A protein surface that mixes hydrophobic side chains with acids and bases poses a double problem: a binder must cover the nonpolar groups without leaving nearby charges cut off from both water and a partner. The target here, a helix-turn-helix protein from the Terrabacteria group, presented such a surface of helices and loops to an antibody Fv. All structures and binding changes described were computational predictions, not experimental observations.

The target sequence was: MIKSEPRLWLIEKRGANNQQEVASKAGIDRSFYSQIENGSRNPSVNTAKKIAKALNFEWTLFFNQYGGDRQQ

The starting Fv was: VH: EVQLVESGGGLVQPGGSLKLSCAASGFTFSNYYMNWVRQAPGKGLEWVARILIKPLNYDTYYADSVKDRFTISRDDSKNTAYLQMNNLKTEDTAVYYCARADYSYGYSLDYWGQGTLVTVSS VL: QTVVTQEPSLTVSPGGTVTLTCGSSTGAVTARYLANWVQQKPGQAPRGLIGSTNKRLSGTPARFSGSLLGGKAALTLSGVQPEDEAEYYCLLWVPGRSVFGGGTKLTVL

The predicted pose of the binder on its target:
Amino acid sequence: MIKSEPRLWLIEKRGANNQQEVASKAGIDRSFYSQIENGSRNPSVNTAKKIAKALNFEWTLFFNQYGGDRQQ
Amino acid sequence: EVQLVESGGGLVQPGGSLKLSCAASGFTFSNYYMNWVRQAPGKGLEWVARILIKPLNYDTYYADSVKDRFTISRDDSKNTAYLQMNNLKTEDTAVYYCARADYSYGYSLDYWGQGTLVTVSS
Amino acid sequence: QTVVTQEPSLTVSPGGTVTLTCGSSTGAVTARYLANWVQQKPGQAPRGLIGSTNKRLSGTPARFSGSLLGGKAALTLSGVQPEDEAEYYCLLWVPGRSVFGGGTKLTVL
């Protein structure tokens, strides 16, 4: 059984960049970014906005029903 | 019920162009990633392209074999995905399937259309 | 360039157990590769069976299970039925694309 669901859309948006590059651009620790990406931690709204800016997507995807972490 | 129906296949000469359509119904199309997969006669499946959803800026991804020749797109108001194929080659001859990707199961291609045949021949 | 390798063919008796594998040229297949399994019966469109390594998709019989085994993704069929005779494709996600294996033709004798 998988303990948490990775944010697959986030992994795909990161693409060829490594996690350190994205974490640096977002102003957060690499280990924290890794936990957000693997689904074990949730970002705050401010952290979500920084990651979304770094990878060019709508930050609300962390919290709503589109193909991210959503409640159905 | 979930349905995907491809159209636009046909016979075309090398160097020509075709545009395929994938009409979707029975689900909220705008919430799903869309993919094209092809199968040459007697061969296995080859992934061709994927397009993401609006919150992900409709980002697109392509197999190396079709990059710069094929363009995937979607029109969420028409529940339709497209594949524009330019500079077609004989090795592009295949049945082309569209398939939706289920976010929850690793981009799994859970529902597929029945396919449309593209034949590239002189 | 990532090459995804599957056994070309396997045979199993009805009621038997068989495991299909899916390897990557770039190294061990971990959960990050998001292995998917797709079934295609002769003359039919493909259908999804397993996503995200081990999650059965809607309509997939319980006799199908997915796992990671020995550095490869694995699809195990327990209590194989004659209707399971088909070609099975593994699909792995890598950054910027997805890659199908060559497929395994499963014969049920």
């Amino acid at each position: 059984m998988i303990k948490s669901e990775p944010r697959l859309w986030l992994i795909e948006k990161r693409g060829a960049n490594n996690q350190q590059e994205v974490a640096s651009k977002a102003g957060i620790d690499r280990s924290f970014y890794s936990q957000i990406e693997n689904g074990s931690r949730n970002p705050s709204v401010n952290t979500a906005k920084k990651i979304a800016k770094a990878l060019n997507f709508e930050w609300t995807l962390f919290f709503n029903q589109y193909g991210g972490d959503r409640q159905q | 019920e979930v349905q995907l129906v491809e159209s636009g296949g046909g016979l075309v000469q090398p160097g020509g162009s075709l545009k395929l359509s994938c009409a979707a119904s029975g689900f909220t199309f705008s919430n799903y990633y869309m993919n094209w997969v092809r199968q040459a006669p007697g061969k296995g499946l080859e992934w061709v392209a994927r397009i993401l959803i609006k919150p992900l800026n409709y980002d697109t991804y392509y197999a190396d074999s079709v990059k710069d020749r094929f363009t995937i797109s979607r029109d969420d108001s028409k529940n339709t995905a497209y594949l524009q194929m330019n500079n077609l080659k004989t090795e592009d001859t295949a049945v082309y399937y569209c398939a939706r990707a289920d976010y929850s199961y690793g981009y799994s291609l859970d529902y597929w259309g029945q396919g449309t045949l593209v034949t590239v021949s002189s | 360039q990532t090459v995804v390798t599957q056994e070309p063919s396997l045979t199993v008796s009805p009621g038997g157990t068989v495991t299909l594998t899916c390897g990557s040229s770039t190294g061990a297949v971990t959960a990050r590769y998001l292995a998917n399994w797709v079934q295609q019966k002769p003359g039919q469109a493909p259908r999804g069976l397993i996503g995200s390594t081990n999650k059965r998709l809607s309509g997939t019989p319980a006799r199908f299970s997915g796992s990671l085994l020995g550095g490869k993704a694995a699809l195990t069929l327990s209590g194989v039925q004659p209707e399971d005779e088909a070609e099975y494709y593994c699909l792995l996600w890598v950054p910027g694309r997805s890659v199908f294996g060559g497929g395994t033709k499963l014969t049920v004798l």

Antibody residues carry the prefix H: (heavy chain) or L: (light chain), and target residues carry none. Numbering runs sequentially along each chain rather than by an antibody convention. The parent sequence was the best design available at each round.

The first round substituted N to D at position H:31, in CDR-H1, and predicted binding was essentially unchanged. The asparagine had only grazed Y66, and the aspartate found no lasting partner for its charge. The parent sequence was retained.

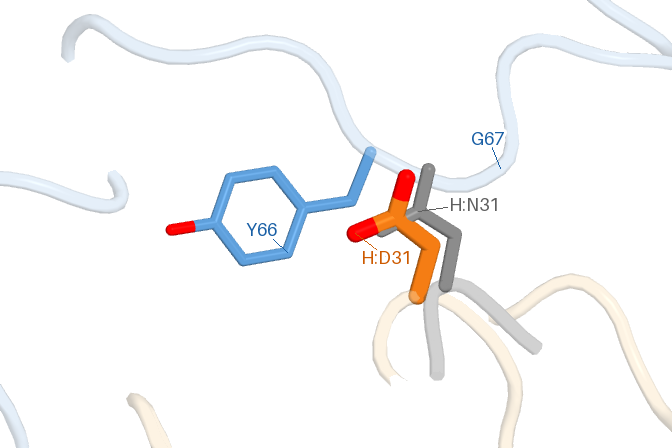
N to D at position H:31 near Y66 and G67, with the old side chain gray, the new one orange and target residues blue. Dashes in these pictures mark polar contacts in a single prediction; the discussion ignores those that don't recur across predictions.

With N to R at position H:57, in CDR-H2, the modelled interface improved. The asparagine had hydrogen-bonded to the target's N56. Arginine still bonded to that residue, but also lay against N56 and F57 and formed a salt bridge with E58. Its length and positive charge probably suited this acidic loop, and it was carried forward.

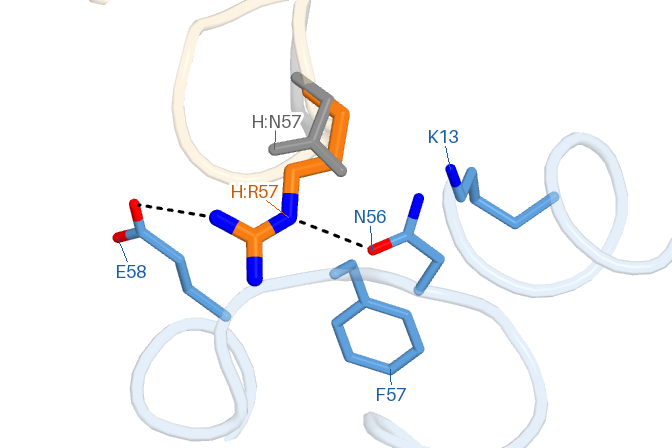
N to R at position H:57, with K13, N56, F57 and E58.

The third round combined Y to K at position H:105 with Y to F at position H:107, both in CDR-H3, and predicted binding was stronger. H:K105 brushed L8, where the tyrosine had made no stable contact. H:F107 stayed against E12 but gave up the packing on L8 and the hydrogen bonds to E12 and the L8 backbone. Elsewhere, H:N31 gained a bond to the Y66 backbone. Neither substitution could be credited alone, and both entered the parent sequence.

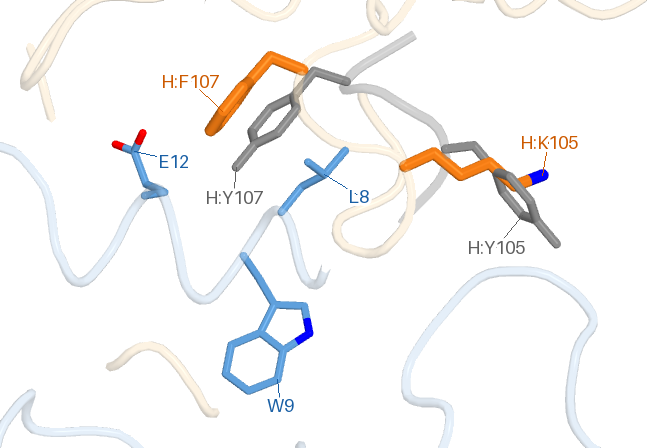
Y to K at position H:105 and Y to F at position H:107, with L8, W9 and E12.

Pairing N to P at position H:31 with Y to L at position H:103, in CDR-H3, was predicted to be damaging. Both new residues touched Y66, and leucine still met W9, but the old hydrogen bonds to the Y66 and G67 backbone disappeared. Nonpolar side chains could not replace those bonds, which may explain the result. The pair was discarded.

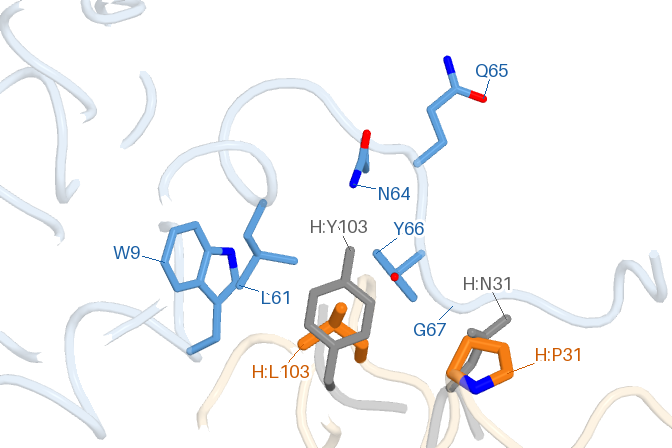
N to P at position H:31 and Y to L at position H:103, with W9, L61, Y66 and G67.

The modelled interface deteriorated sharply after I to W at position H:53, in CDR-H2. Isoleucine had rested on Y66, whereas tryptophan met L61, and H:N31 lost its bond to Y66. The indole was probably too bulky for this space, so isoleucine stayed.

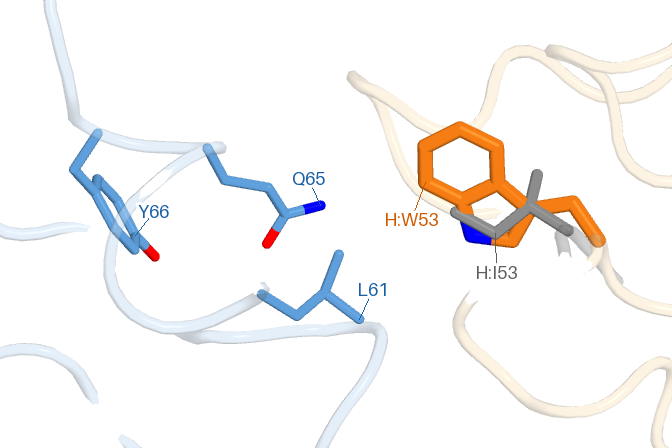
I to W at position H:53, with L61, Q65 and Y66.

Round six, F to G at position H:107, was predicted to be advantageous. The ring's contact with E12 vanished, and glycine merely skimmed L8. The antibody shifted, bringing H:Y103 against L8, H:Y32 against G67 and H:N31 into a backbone hydrogen bond with G67, at the cost of some earlier contacts. Removing the ring may have let its neighbours settle more favorably. Glycine joined the parent sequence.

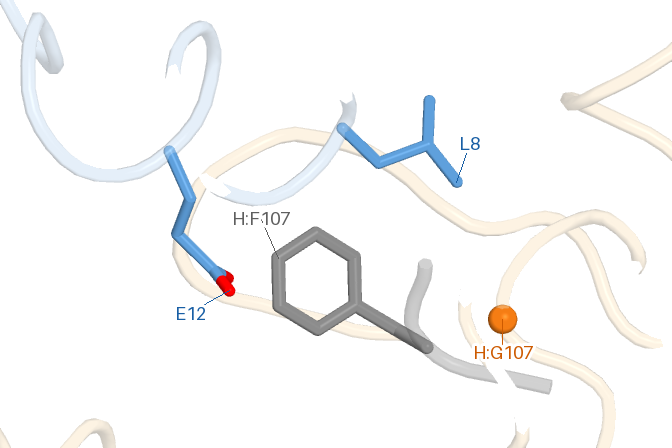
F to G at position H:107, with L8 and E12.

In CDR-L1, Y to T at position L:33 was predicted to be tolerated. The tyrosine had covered P6, L8 and I11, while threonine made no persistent contact. L:L34 came to rest on L8, perhaps compensating. With no clear gain, the substitution was not adopted.

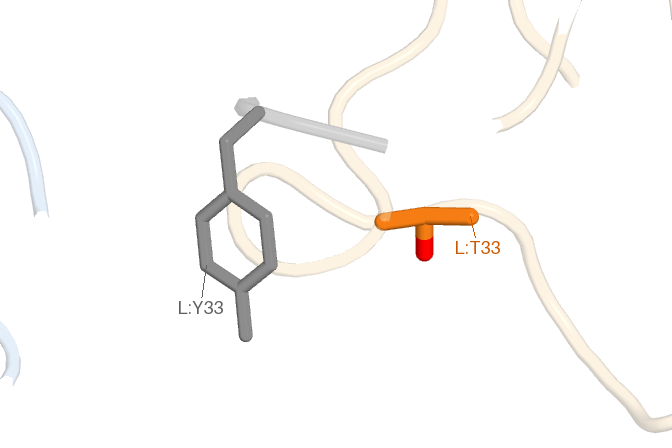
Y to T at position L:33, with the old binder overlaid on the new pose and no target residue near enough to draw.

After W to Y at position L:93, in CDR-L3, predicted binding was much weaker. Tryptophan had spanned L8, I11 and E12, but tyrosine reached only I11. H:Y103 also left W9, and the L:G96 backbone lost its bond to E12. The broad indole seemed necessary to cover this helix face and was kept.

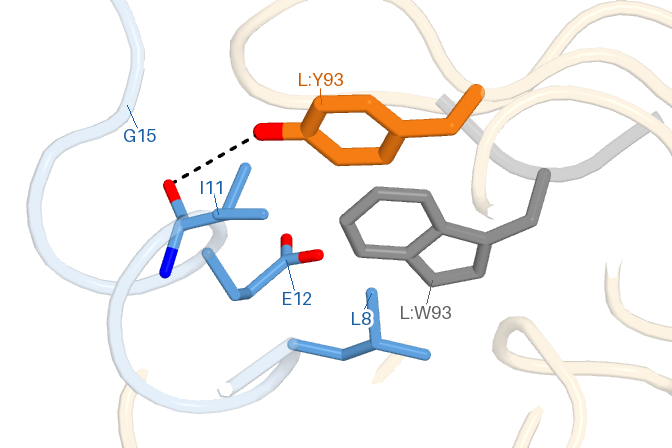
W to Y at position L:93, with L8, I11, E12 and G15.

The ninth round introduced P to K at position L:95, and the modelled interface deteriorated greatly. Proline had sat against I11; lysine met A16 in a shifted pose that cost CDR-H1 its contacts with Y66 and G67. Proline, which remained in the parent sequence, may have held CDR-L3 in a shape that oriented the whole Fv.

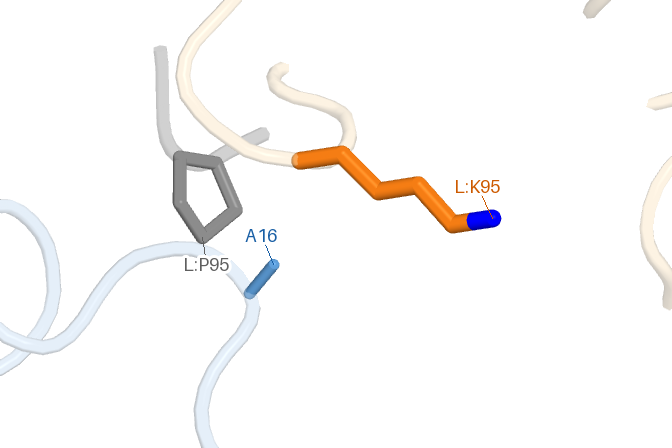
P to K at position L:95 near A16, with the old binder overlaid on the new pose.

Substituting R to A at position H:50, in CDR-H2, gave weaker predicted binding. The salt bridge to E12 was lost and the pose moved. H:Y33 and L:L34 engaged E12 instead, but these neutral groups apparently could not replace a countercharge. Arginine was retained.

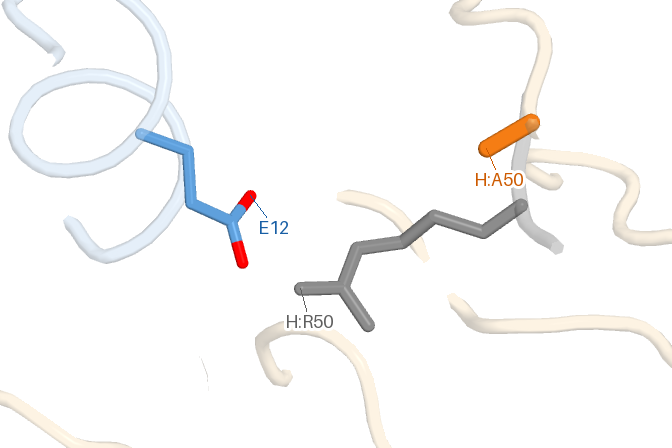
R to A at position H:50, with E12.

Together, Y to K at position L:33 and G to S at position L:96 left predicted binding about the same. Lysine exchanged the tyrosine's nonpolar contacts for a salt bridge with E5, possibly an even trade. Serine preserved the hydrogen bond to E12, which came from the binder's backbone. Neither was carried forward.

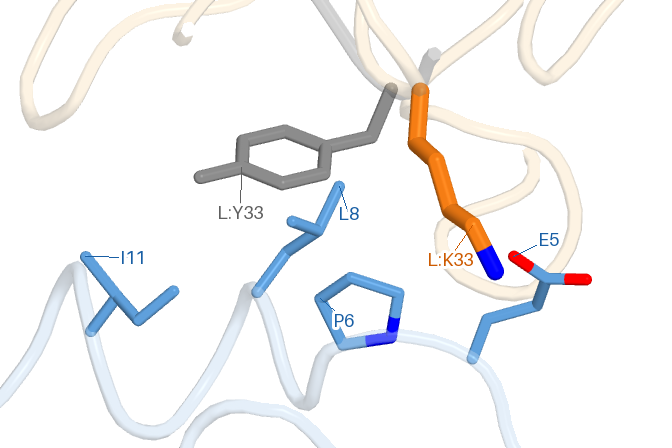
Y to K at position L:33, with E5, P6, L8 and I11.

Round twelve, P to T at position H:55 in CDR-H2, was predicted to be severely damaging. Threonine preserved the backbone hydrogen bond and packing with E58, but lost proline's contacts with L61 and Y66, and H:I53 also parted from Y66. The hydrogen bond seemed insufficient without the surrounding nonpolar fit, and proline stayed.

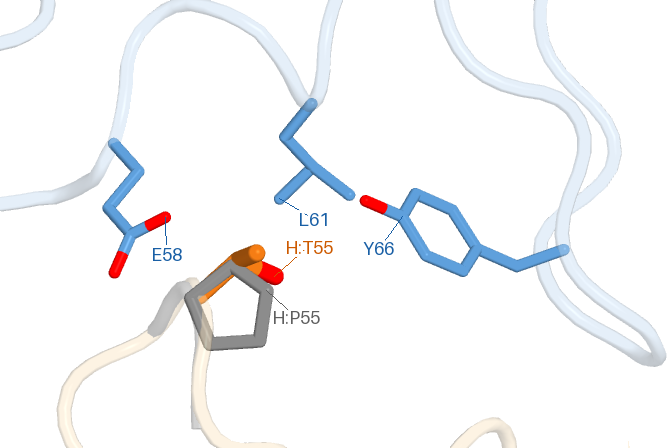
P to T at position H:55, with E58, L61 and Y66.

Predicted binding was far weaker with L to N at position H:56. Leucine had nestled among W9, K13, F57 and L61, with its backbone bonded to K13. Asparagine only grazed P6, in a different pose. Since the side chains are similar in size, polarity was the likely fault, and the substitution was rejected.

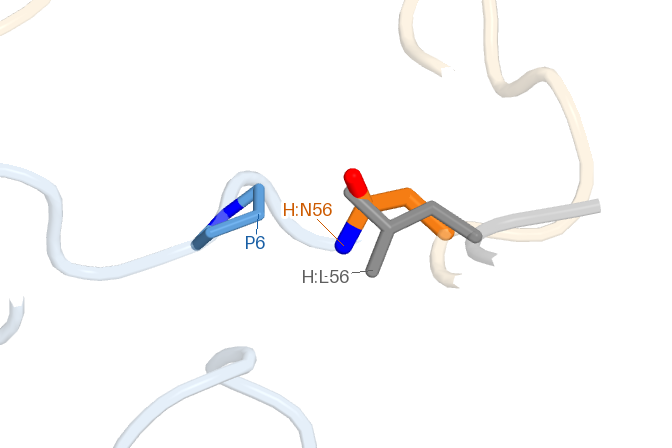
L to N at position H:56 near P6, with the old binder overlaid on the new pose.

When Y to Q at position H:103 was tried, the modelled interface deteriorated markedly. In this parent sequence the tyrosine lay on L8 and W9 and hydrogen-bonded to E12. Glutamine touched only G67, and H:D102 came close to the similarly charged D69. A flexible amide appeared unable to stand in for the ring and hydroxyl, so tyrosine remained.

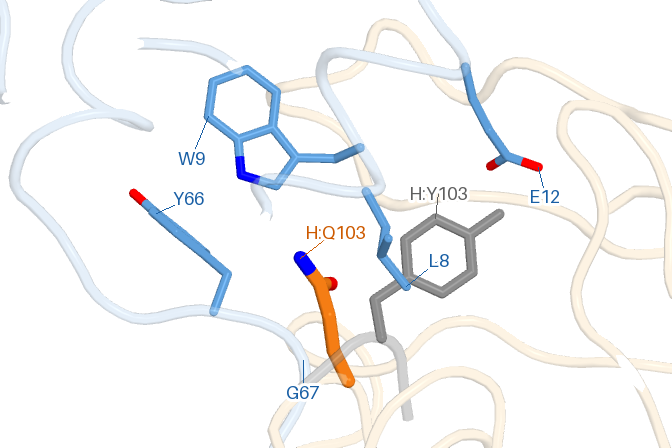
Y to Q at position H:103, with L8, W9, E12, Y66 and G67.

Y to E at position L:33 was predicted to be highly damaging and was not kept. Glutamate made no stable contact, while H:Y103 lost its hold on L8 and E12 and H:N31 its bond to G67. Loss of the ring could hardly explain this, since threonine and lysine had been tolerated. Repulsion from E5 was plausible, although the contacts did not show it.

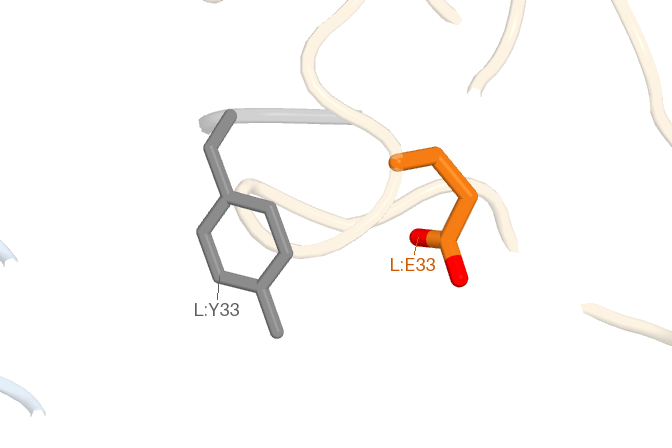
Y to E at position L:33, with the old binder overlaid on the new pose and no target residue near enough to draw.

The modelled interface held steady overall with S to T at position H:104 and Y to G at position L:33. Serine had skimmed E5, G67, G68 and R70, and threonine skimmed only E5. Glycine gave up the tyrosine's packing, while L:S52 gained a hydrogen bond to E5. The ring again looked dispensable, but the parent sequence stood.

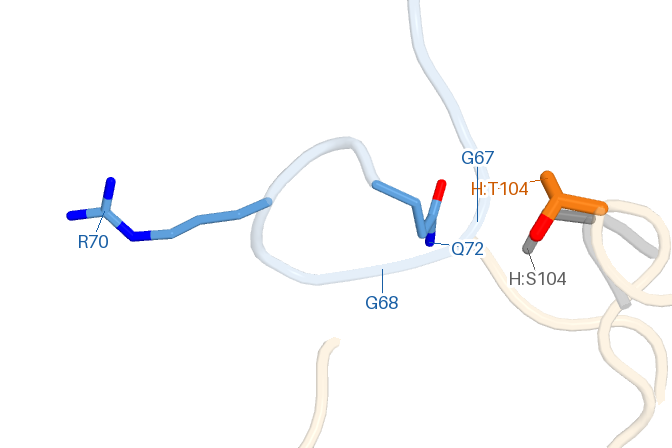
S to T at position H:104, with G67, G68, R70 and Q72.

Combining Y to K at position H:103 with Y to R at position L:33 made predicted binding weaker. Lysine abandoned L8, W9 and E12 to lie against Y66 and bond to its backbone, and arginine found no steady partner. Earlier rounds suggested H:103 as the likelier cause, though this one could not separate the substitutions. Both were dropped.

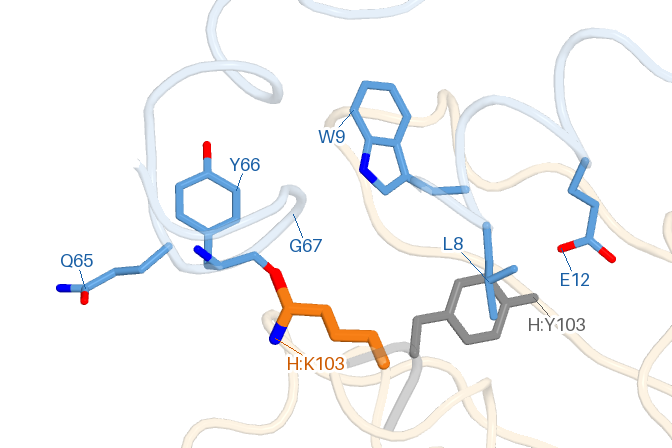
Y to K at position H:103, with L8, W9, E12 and Y66.

The best design overall came from round six and differed from the start by H:R57, H:K105 and H:G107. Its interface was modelled with confidence, and its predicted binding was far stronger than that of the starting Fv.

Its sequence was: VH: EVQLVESGGGLVQPGGSLKLSCAASGFTFSNYYMNWVRQAPGKGLEWVARILIKPLRYDTYYADSVKDRFTISRDDSKNTAYLQMNNLKTEDTAVYYCARADYSKGGSLDYWGQGTLVTVSS VL: QTVVTQEPSLTVSPGGTVTLTCGSSTGAVTARYLANWVQQKPGQAPRGLIGSTNKRLSGTPARFSGSLLGGKAALTLSGVQPEDEAEYYCLLWVPGRSVFGGGTKLTVL

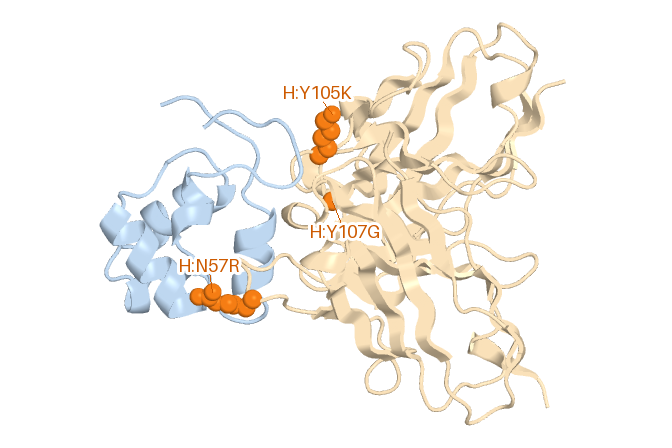
The final complex, with the target pale blue, the binder pale orange and side chains that differ from the start as orange spheres.

The predictions favored closely fitted nonpolar contacts bordered by complementary charges. In CDR-H2, this meant leucine at H:56 among W9, F57 and L61, with proline at H:55 and isoleucine at H:53 against Y66. The helix bearing L8, W9 and I11 was best served by tyrosine at H:103, tryptophan at L:93 and proline at L:95. Arginines at H:50 and H:57 answered E12 and E58, while H:107 did best without a side chain. Position L:33 accepted small or basic residues, but not glutamate. The predictions also argued against polar replacements at the nonpolar anchors, extra bulk at H:53 and a smaller ring at L:93.